A nanobody against the mRNA m(6)A methyltransferase of Oxytricha trifallax

The target is the mRNA m(6)A methyltransferase from Oxytricha trifallax, possibly a single domain of it: MRRSNKNSYQYQGCIKDQSMWNQIFSDHQVNELGNLFDAIVMDPPWNDTACKLGYQILKDIEIFKNIPIQKLQKNGYLFIWITNLKLESCLEYLKSIGYKRAEILTWVKLNEDKTLHSRIGFDLRHVTEFCVVARPDNKFSELKRISFTHNVPNIIISPVRLVSQKPYQLYEYIEQLLPNRKYAEIFGRPHNHRPYWTTIGNEAIYFLNGQPSKVNKQ
The binder is a nanobody, and its starting sequence was: QVQLQESGGGLVQAGGSLRLSCAASGTIANISRMGWYRQAPGKERELVASIFRNGYPEYADSVKGRFTISRDNAKNTVYLQMNSLKPEDTAVYYCAVDEIDDDSDDSDDIYWGQGTQVTVSS

Predicted complex (target, then binder):
Amino acid sequence: MRRSNKNSYQYQGCIKDQSMWNQIFSDHQVNELGNLFDAIVMDPPWNDTACKLGYQILKDIEIFKNIPIQKLQKNGYLFIWITNLKLESCLEYLKSIGYKRAEILTWVKLNEDKTLHSRIGFDLRHVTEFCVVARPDNKFSELKRISFTHNVPNIIISPVRLVSQKPYQLYEYIEQLLPNRKYAEIFGRPHNHRPYWTTIGNEAIYFLNGQPSKVNKQ
Amino acid sequence: QVQLQESGGGLVQAGGSLRLSCAASGTIANISRMGWYRQAPGKERELVASIFRNGYPEYADSVKGRFTISRDNAKNTVYLQMNSLKPEDTAVYYCAVDEIDDDSDDSDDIYWGQGTQVTVSS
């Protein structure tokens, strides 16, 4: 009998690649709620570059093109990291896939010495980042709604990590809110290795038994 | 305030085809899911097909493979192509439009068309 992070999967590839998505659909079973994953975290590569026109919403949401949310879950939750400038784009994306924002979670960033980790923003010093929590609009669905127990706050206060990683506490919060479930991270990073978590994206690497798999390059 | 203009429908022989159309106007910025329900006499209204703004469709099992839903976001119009019609498809078909309003804790509003009779004769 093999002890395993066997319910911990990593999929290397471009999110526009349908063959990767087809492999994910083959490797996972839909549960009683209609979900392959009950929670999906995204840390999208929001485009903050040269074009700052107020009409960028459609360009911004192109990063989600071909992510098959409706095939990944029917009655579950999305957790989407945003920047201050991308809230509207996030909300428009959510509308396009039938989701509604339910909460905003705030990360208060600390230095190692527990002082606030600040950066100069446009008008203020920025010490926070935000994660939008969303769920499907239930008025067309008869599937049972997943109910949060209200057992964690809408704030994470923790030190910044190297390589622009989001706080580890988000994954712990999700596991407290949705215990004994399966979870996914899209746009995942190679070092995020957790039982029952599936990591999807270009930076994901394959982990088996705590050993990293080589990224396939050709 | 969404207004719906339905068209299509009518009488057709079994095995025939019809195409329904529903155009949304008014306050359309919050429209997310568009689709069709149907109600036969003495029965409850049931979902036939729906389609999200991103193009993802859903179908009732009884119509899969025979009906095709599509959507033109530029015109805010949804279409239902109904092929291989059966007498059991006879019903009033209602266009339905779902909103997601970012300013509300819940989006309670479903806008309904007036309904379009579809009759399939043996």
Every structure and binding effect described here was computed, not measured, and would need experiments to confirm it. Residue numbers simply count along each chain as shown.

The first trial paired two edits in the binder's CDR2, R53N and Y56F. In the starting sequence, R53 formed a salt bridge with the target's E92, shared a backbone-to-backbone hydrogen bond with S96 and lay against S96 as well. Y56 rested on the target's Q70 and K71. The double edit is expected to be a much weaker binder, so the starting sequence stayed as the parent sequence. N53 kept only its packing against S96, while F56 still covered Q70 and K71. Asparagine carries no charge to pair with E92, which probably contributed, but the two edits were made together and their shares cannot be separated.

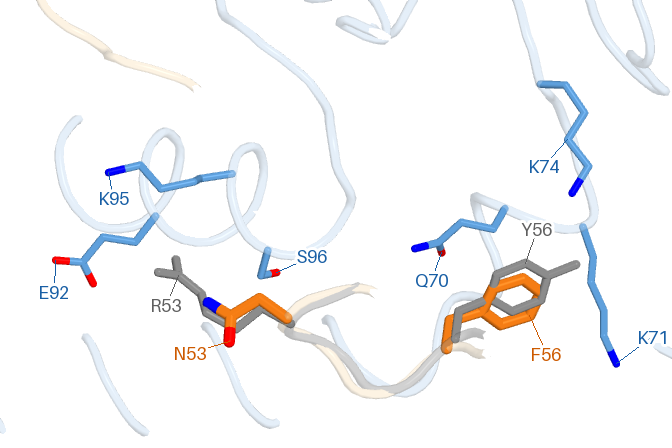
Binder edits R53N and Y56F, with the old side chains in gray, the new ones in orange and the target's Q70, K71, K74, E92, K95 and S96 in blue. Throughout, dashed lines are the polar contacts of just the one model drawn; the text goes by what most predictions agree on, which may be fewer bonds.

The second trial made Y56T in CDR2 together with I100F in CDR3. Y56 again lay on the target's Q70 and K71. I100 was nestled among K95, G98, Y99, K100 and D137 of the target. The predicted effect was strongly negative, and the parent sequence did not change. Neither new residue could be placed reliably against the target, so there are no new contacts to interpret. Threonine is smaller than tyrosine and has no aromatic ring, and phenylalanine is bulkier than isoleucine; either change may have hurt, and the trial does not show which mattered more.

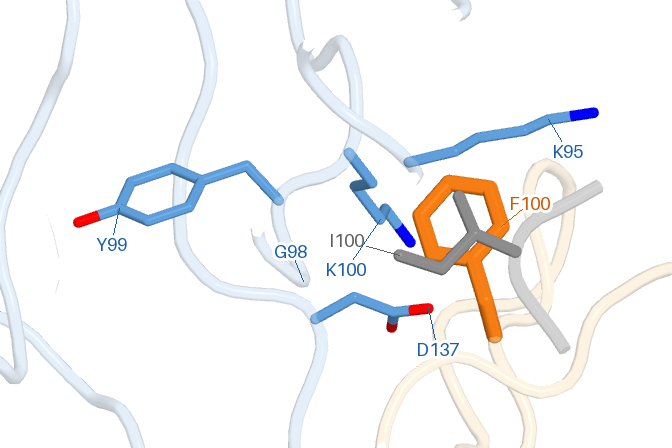
Binder edit I100F, shown with the target's K95, G98, Y99, K100 and D137.

The third trial changed one CDR3 residue, S107P. The backbone of S107 made a hydrogen bond to the target's K139. Predicted binding was about the same, and the edit was not carried forward. P107 held no lasting contact with the target. The lost hydrogen bond therefore seems to have mattered little in this setting, though the contacts do not show what made up for it.

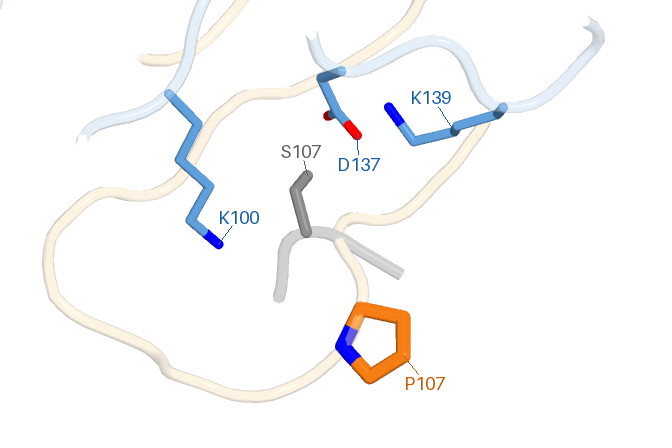
Binder edit S107P, shown with the target's K100, D137 and K139.

The fourth trial was N54Q, in CDR2. N54 made a hydrogen bond to the target's Q70, a backbone-to-backbone hydrogen bond with S96, and packing contacts with S96 and I97. The edit is expected to give a weaker binder, and the parent sequence was kept. Q54 preserved everything at S96 and I97 but lost the hydrogen bond to Q70. Glutamine has the same amide group as asparagine on a longer side chain, so the extra length may have suited this spot poorly.

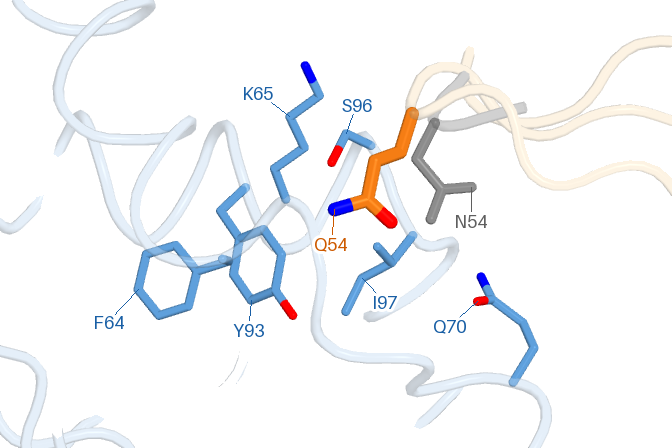
Binder edit N54Q, shown with the target's F64, K65, Q70, Y93, S96 and I97.

The fifth trial combined two CDR3 edits, D105T and I110V. D105 sat at the margin of the interface, just grazing the target's K100, while I110 packed against K139 and F140. Predicted binding showed no real change, and neither edit was adopted. T105 had no lasting contact, and V110 still covered K139 and F140. Valine is nonpolar like isoleucine, which may be why the pair was tolerated, although small opposing effects from the two edits cannot be ruled out.

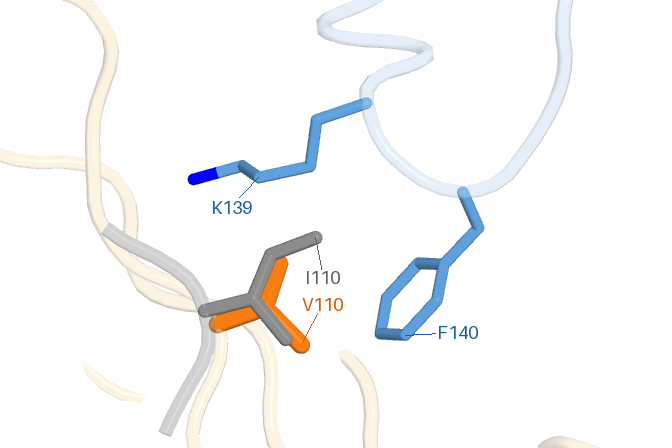
Binder edit I110V, shown with the target's K139 and F140.

The sixth trial was S104P, in CDR3. The backbone of S104 made a hydrogen bond to the target's K100. This edit is predicted to strengthen binding, and S104P became part of the parent sequence. P104 gave up that hydrogen bond and packed against the target's R101 and A102 instead. Nearby, the backbone of the binder's D103 took up a hydrogen bond to K100, and D108 came to rest on K100. Proline's nonpolar, rigid ring may favor both the new packing and the loop shape that goes with it.

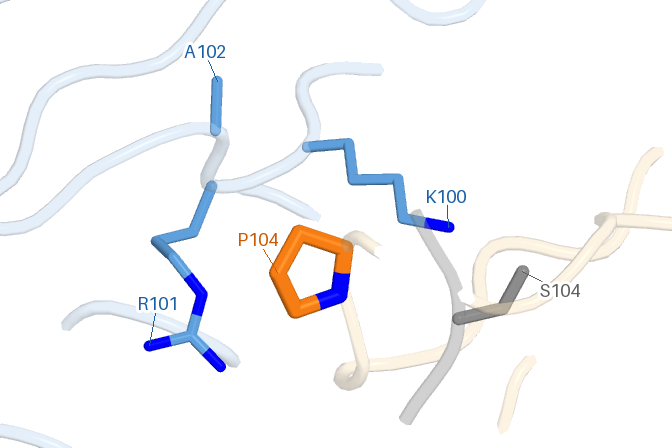
Binder edit S104P, with the old binder laid onto the new pose and the target's K100, R101 and A102 shown.

The seventh trial, on that new parent sequence, was D102P in CDR3. D102 formed a salt bridge with the target's K95, packed against L91 and made a backbone hydrogen bond to R101. The predicted effect was negative, and D102 was retained. P102 kept the backbone hydrogen bond to R101 but lost its contacts with K95 and L91. The likeliest reason is that proline has no charge with which to answer the lysine.

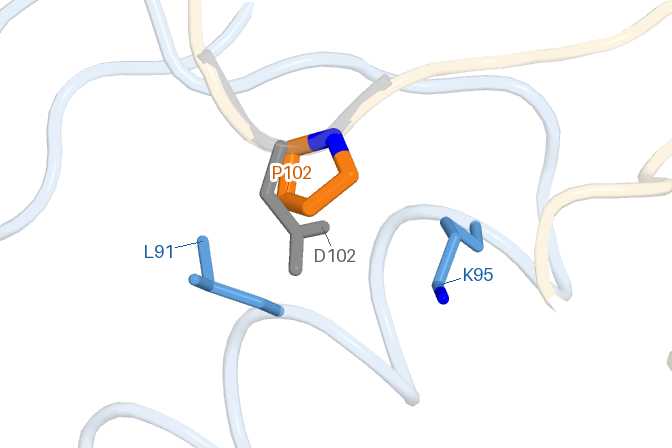
Binder edit D102P, shown with the target's L91 and K95.

The eighth trial was D98L, near the beginning of CDR3. In the parent sequence D98 leaned on the target's F140; in the starting pose it had also paired with K139 while lying close to the like-charged D137. The edit is expected to be a stronger binder, and D98L joined S104P in the parent sequence. L98 packed against both D137 and F140, and the binder's R33 gained a salt bridge with D137. Not everything improved, since I100 and D108 each lost a packing contact. A nonpolar side chain probably suits aromatic F140 better than an acid does, and it removes a negative charge from the neighborhood of D137.

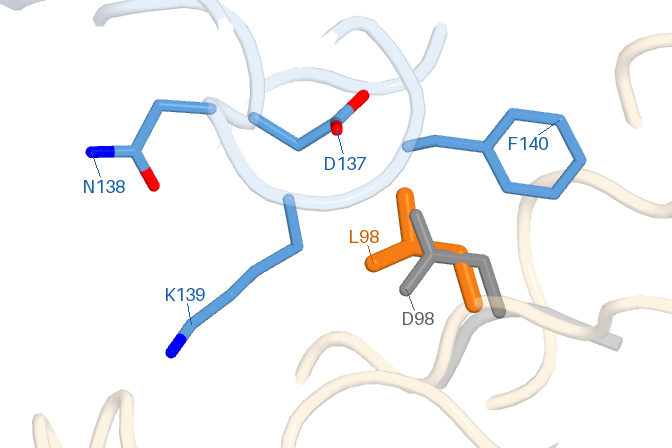
Binder edit D98L, shown with the target's D137, N138, K139 and F140.

The ninth trial was M34W, in CDR1. M34 touched the target's F140 only at its edge. Predicted binding was essentially level with the parent sequence, which was left alone. W34 also did no more than graze F140. Around it, the binder's S32 and R53 picked up packing on K95, while I100 lost its packing on K95 and I110 its packing on K139. The larger aromatic ring appears to have gained little here, perhaps because the position is peripheral to the contact.

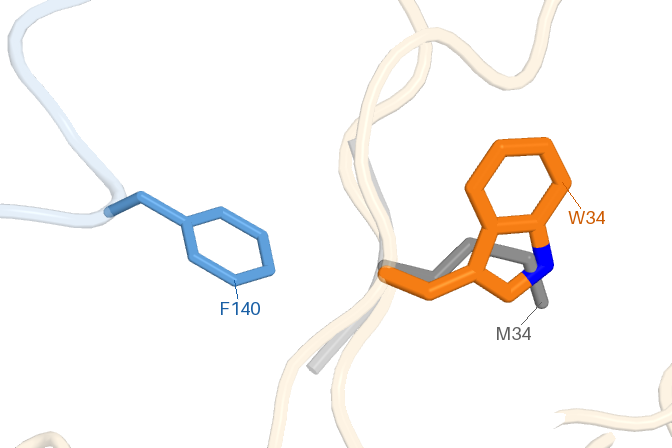
Binder edit M34W, shown with the target's F140.

The tenth trial was E58K, in CDR2. E58 formed a salt bridge with the target's K74. The edit is predicted to weaken binding severely, and E58 stayed. No dependable position was predicted for K58 against the target. The edit puts a positive charge where a negative one had faced a lysine, so repulsion in place of attraction is a reasonable inference.

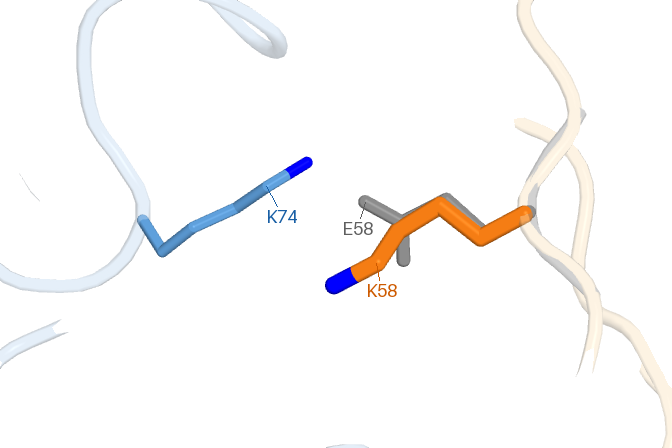
Binder edit E58K, with the variant laid onto the earlier design's pose and the target's K74 shown.

The eleventh trial returned to position 98 in CDR3 with L98M. L98 packed against the target's D137 and F140. Predicted binding was weaker, and leucine was kept. M98 still met F140 but no longer D137. The binder's R33 lost its salt bridge with D137, and both Y37 and L47 lost contacts with F140. Methionine is also nonpolar, so polarity cannot explain the result; its longer, more flexible side chain may fill the space less well.

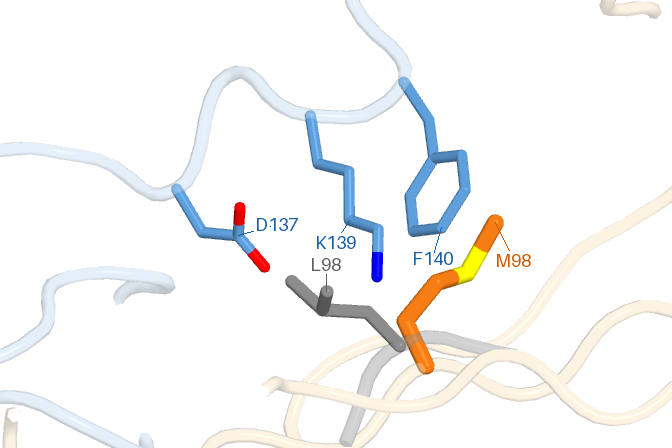
Binder edit L98M, shown with the target's D137, K139 and F140.

The twelfth trial made two CDR3 edits together, D101R and I110L. In the parent sequence D101 just grazed the target's K100, and I110 packed against K139 and F140. The pair is expected to be a stronger binder, and both edits entered the parent sequence alongside S104P and D98L. The backbone of R101 made a hydrogen bond to K100, and L110 covered K139 and F140 as isoleucine had. The binder's S107 and D108 also gained hydrogen bonds to K139. Leucine keeps a nonpolar surface against F140, but the edits were never tested apart, so the gain belongs to the pair.

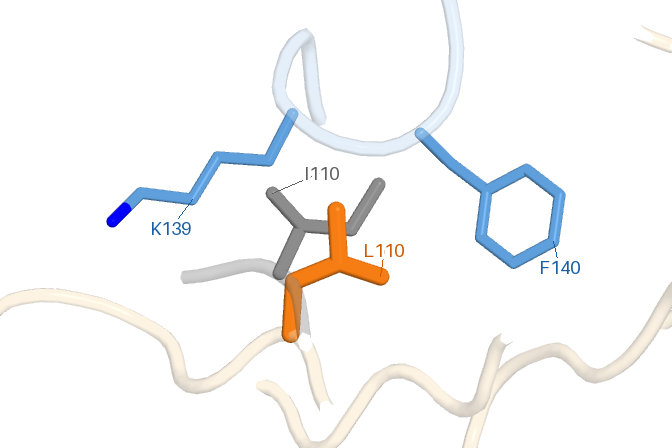
Binder edit I110L, shown with the target's K139 and F140.

The thirteenth trial was D106E, in CDR3. The backbone of D106 made a hydrogen bond to the target's K100. Predicted binding hardly moved, and the parent sequence stood. E106 made the same backbone hydrogen bond, although D108 lost its own to K139. Since the edit preserves the charge and the contact runs through the backbone, a small effect is plausible.

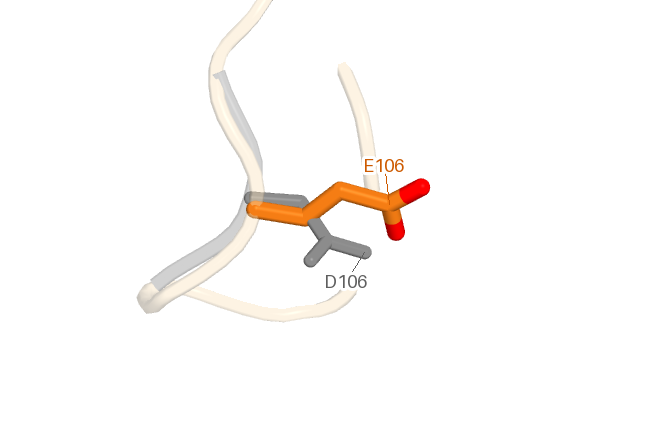
Binder edit D106E, where no target residue lies close enough to be drawn.

The fourteenth trial was D102E, also in CDR3. D102 packed against the target's L91, formed a salt bridge with K95 and made a backbone hydrogen bond to R101, despite lying near the like-charged E92. The edit is predicted to weaken binding, and aspartate was retained. E102 kept both the salt bridge and the backbone hydrogen bond but lost the packing on L91. Charge alone therefore does not seem to be enough; the shorter acid may simply fit better.

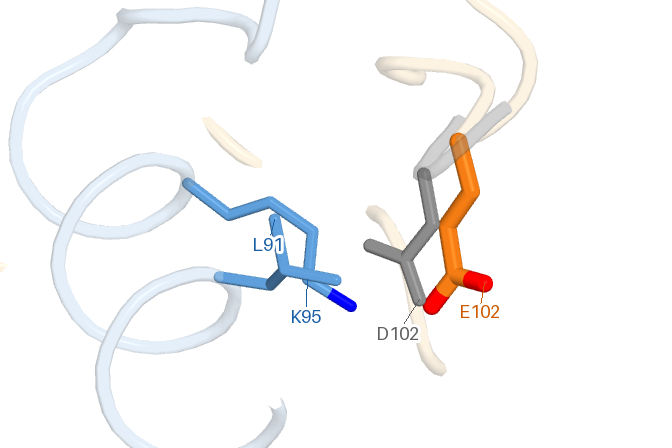
Binder edit D102E, shown with the target's L91 and K95.

The fifteenth trial was L98I, in CDR3. L98 lay against the target's D137 and F140. The predicted effect was strongly negative, and the parent sequence was unchanged. I98 touched D137 and F140 and added K139, so its own contacts do not account for the drop. Elsewhere, R33 lost a hydrogen bond to S141 and I100 lost its packing on K95. Isoleucine matches leucine in size and polarity but differs in shape, which may be what this position is sensitive to.

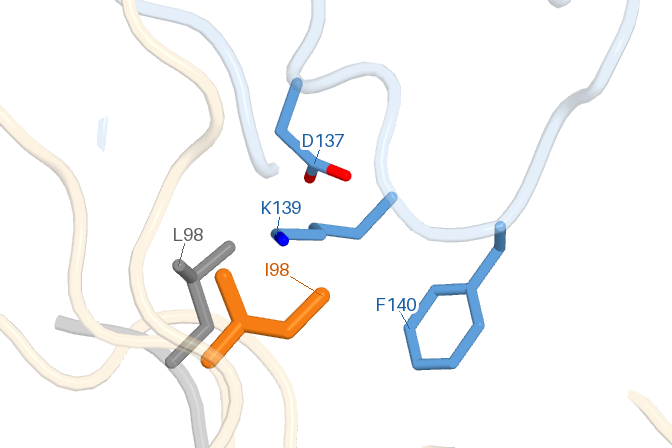
Binder edit L98I, shown with the target's D137, K139 and F140.

The sixteenth trial was L110D, at the far end of CDR3. L110 packed against the target's K139 and F140. The edit is expected to be a much weaker binder, and L110 remained. D110 formed a salt bridge with K139 but left F140, and the binder's L47 and S50 lost their packing on F140 too. An acid is a poor partner for an aromatic ring, and the new charge pairing apparently did not compensate.

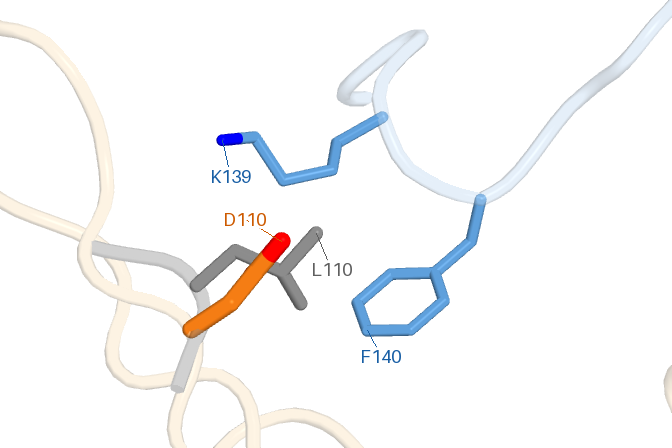
Binder edit L110D, shown with the target's K139 and F140.

The seventeenth trial was D102S, in CDR3. D102 still had its salt bridge with the target's K95, its packing on L91 and its backbone hydrogen bond to R101. Predicted binding was weaker, and D102 stayed in place. S102 retained only the backbone hydrogen bond. Serine is small and uncharged, so the loss of the pairing with K95 is the likely reason.

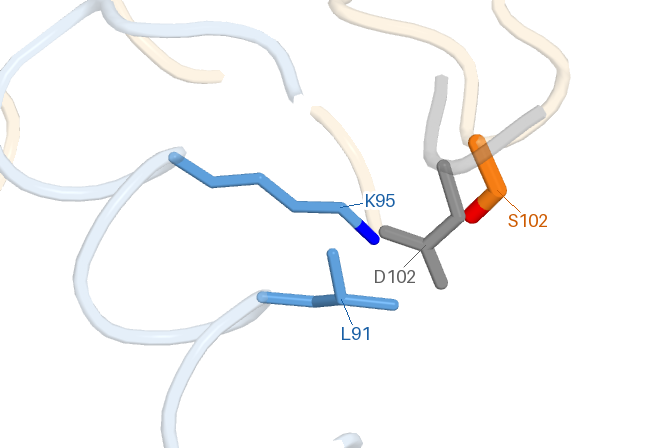
Binder edit D102S, shown with the target's L91 and K95.

The eighteenth trial was Y56E, in CDR2. Y56 packed against the target's Q70 and K71 and made a hydrogen bond to K74. The edit is predicted to weaken binding, and tyrosine was kept. E56 touched only Q70, and despite the lysines nearby it formed no salt bridge. Losing the broad aromatic ring probably cost more than the added negative charge returned.

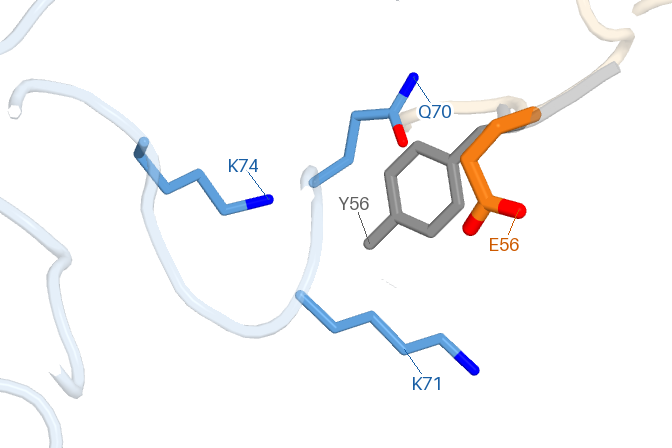
Binder edit Y56E, shown with the target's Q70, K71 and K74.

The best design overall was therefore the parent sequence left by the twelfth trial, carrying D98L, D101R, S104P and I110L. It is predicted to be a much stronger binder than the starting sequence: QVQLQESGGGLVQAGGSLRLSCAASGTIANISRMGWYRQAPGKERELVASIFRNGYPEYADSVKGRFTISRDNAKNTVYLQMNSLKPEDTAVYYCAVLEIRDDPDDSDDLYWGQGTQVTVSS

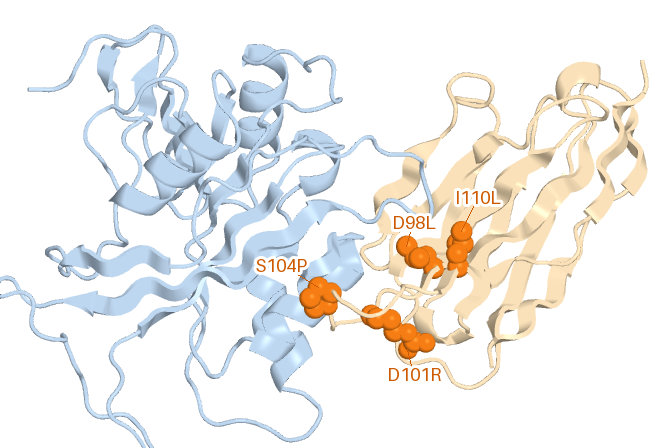
The whole final complex, with the target in pale blue, the binder in pale orange and the side chains that differ from the start as orange spheres.

Taken together, the predictions favor a binder that matches two kinds of surface on this target. Around the target's F140 they favor nonpolar side chains. At binder position 98 leucine did better than aspartate, methionine or isoleucine, so shape seems to count there as well as polarity. Position 110 accepted isoleucine, valine or leucine, though the last two were tried only alongside other edits, and aspartate there was strongly unfavorable.

Around the target's lysines, the predictions favor well-placed acids: E58 facing K74, and D102 facing K95. At position 102, proline, serine and even glutamate did worse, so the advice is to keep aspartate itself. R53, which pairs with the target's E92, looks worth keeping, but its only edit came with another. Y56 is best left as tyrosine: glutamate alone was unfavorable, while phenylalanine and threonine were tested only in losing pairs. N54 is better than glutamine, and I100 is a sensible residue to preserve, with the same caution about a paired edit.

Proline is favored at position 104 but not at 102, and it made little difference at 107, so its value depends on the exact place in the loop. Positions 34 and 106 tolerated the single edits tried and look less critical. Above all, the predictions advise against putting a positive charge opposite K74 or an acid against F140, and against assuming that a new salt bridge will repay lost nonpolar packing.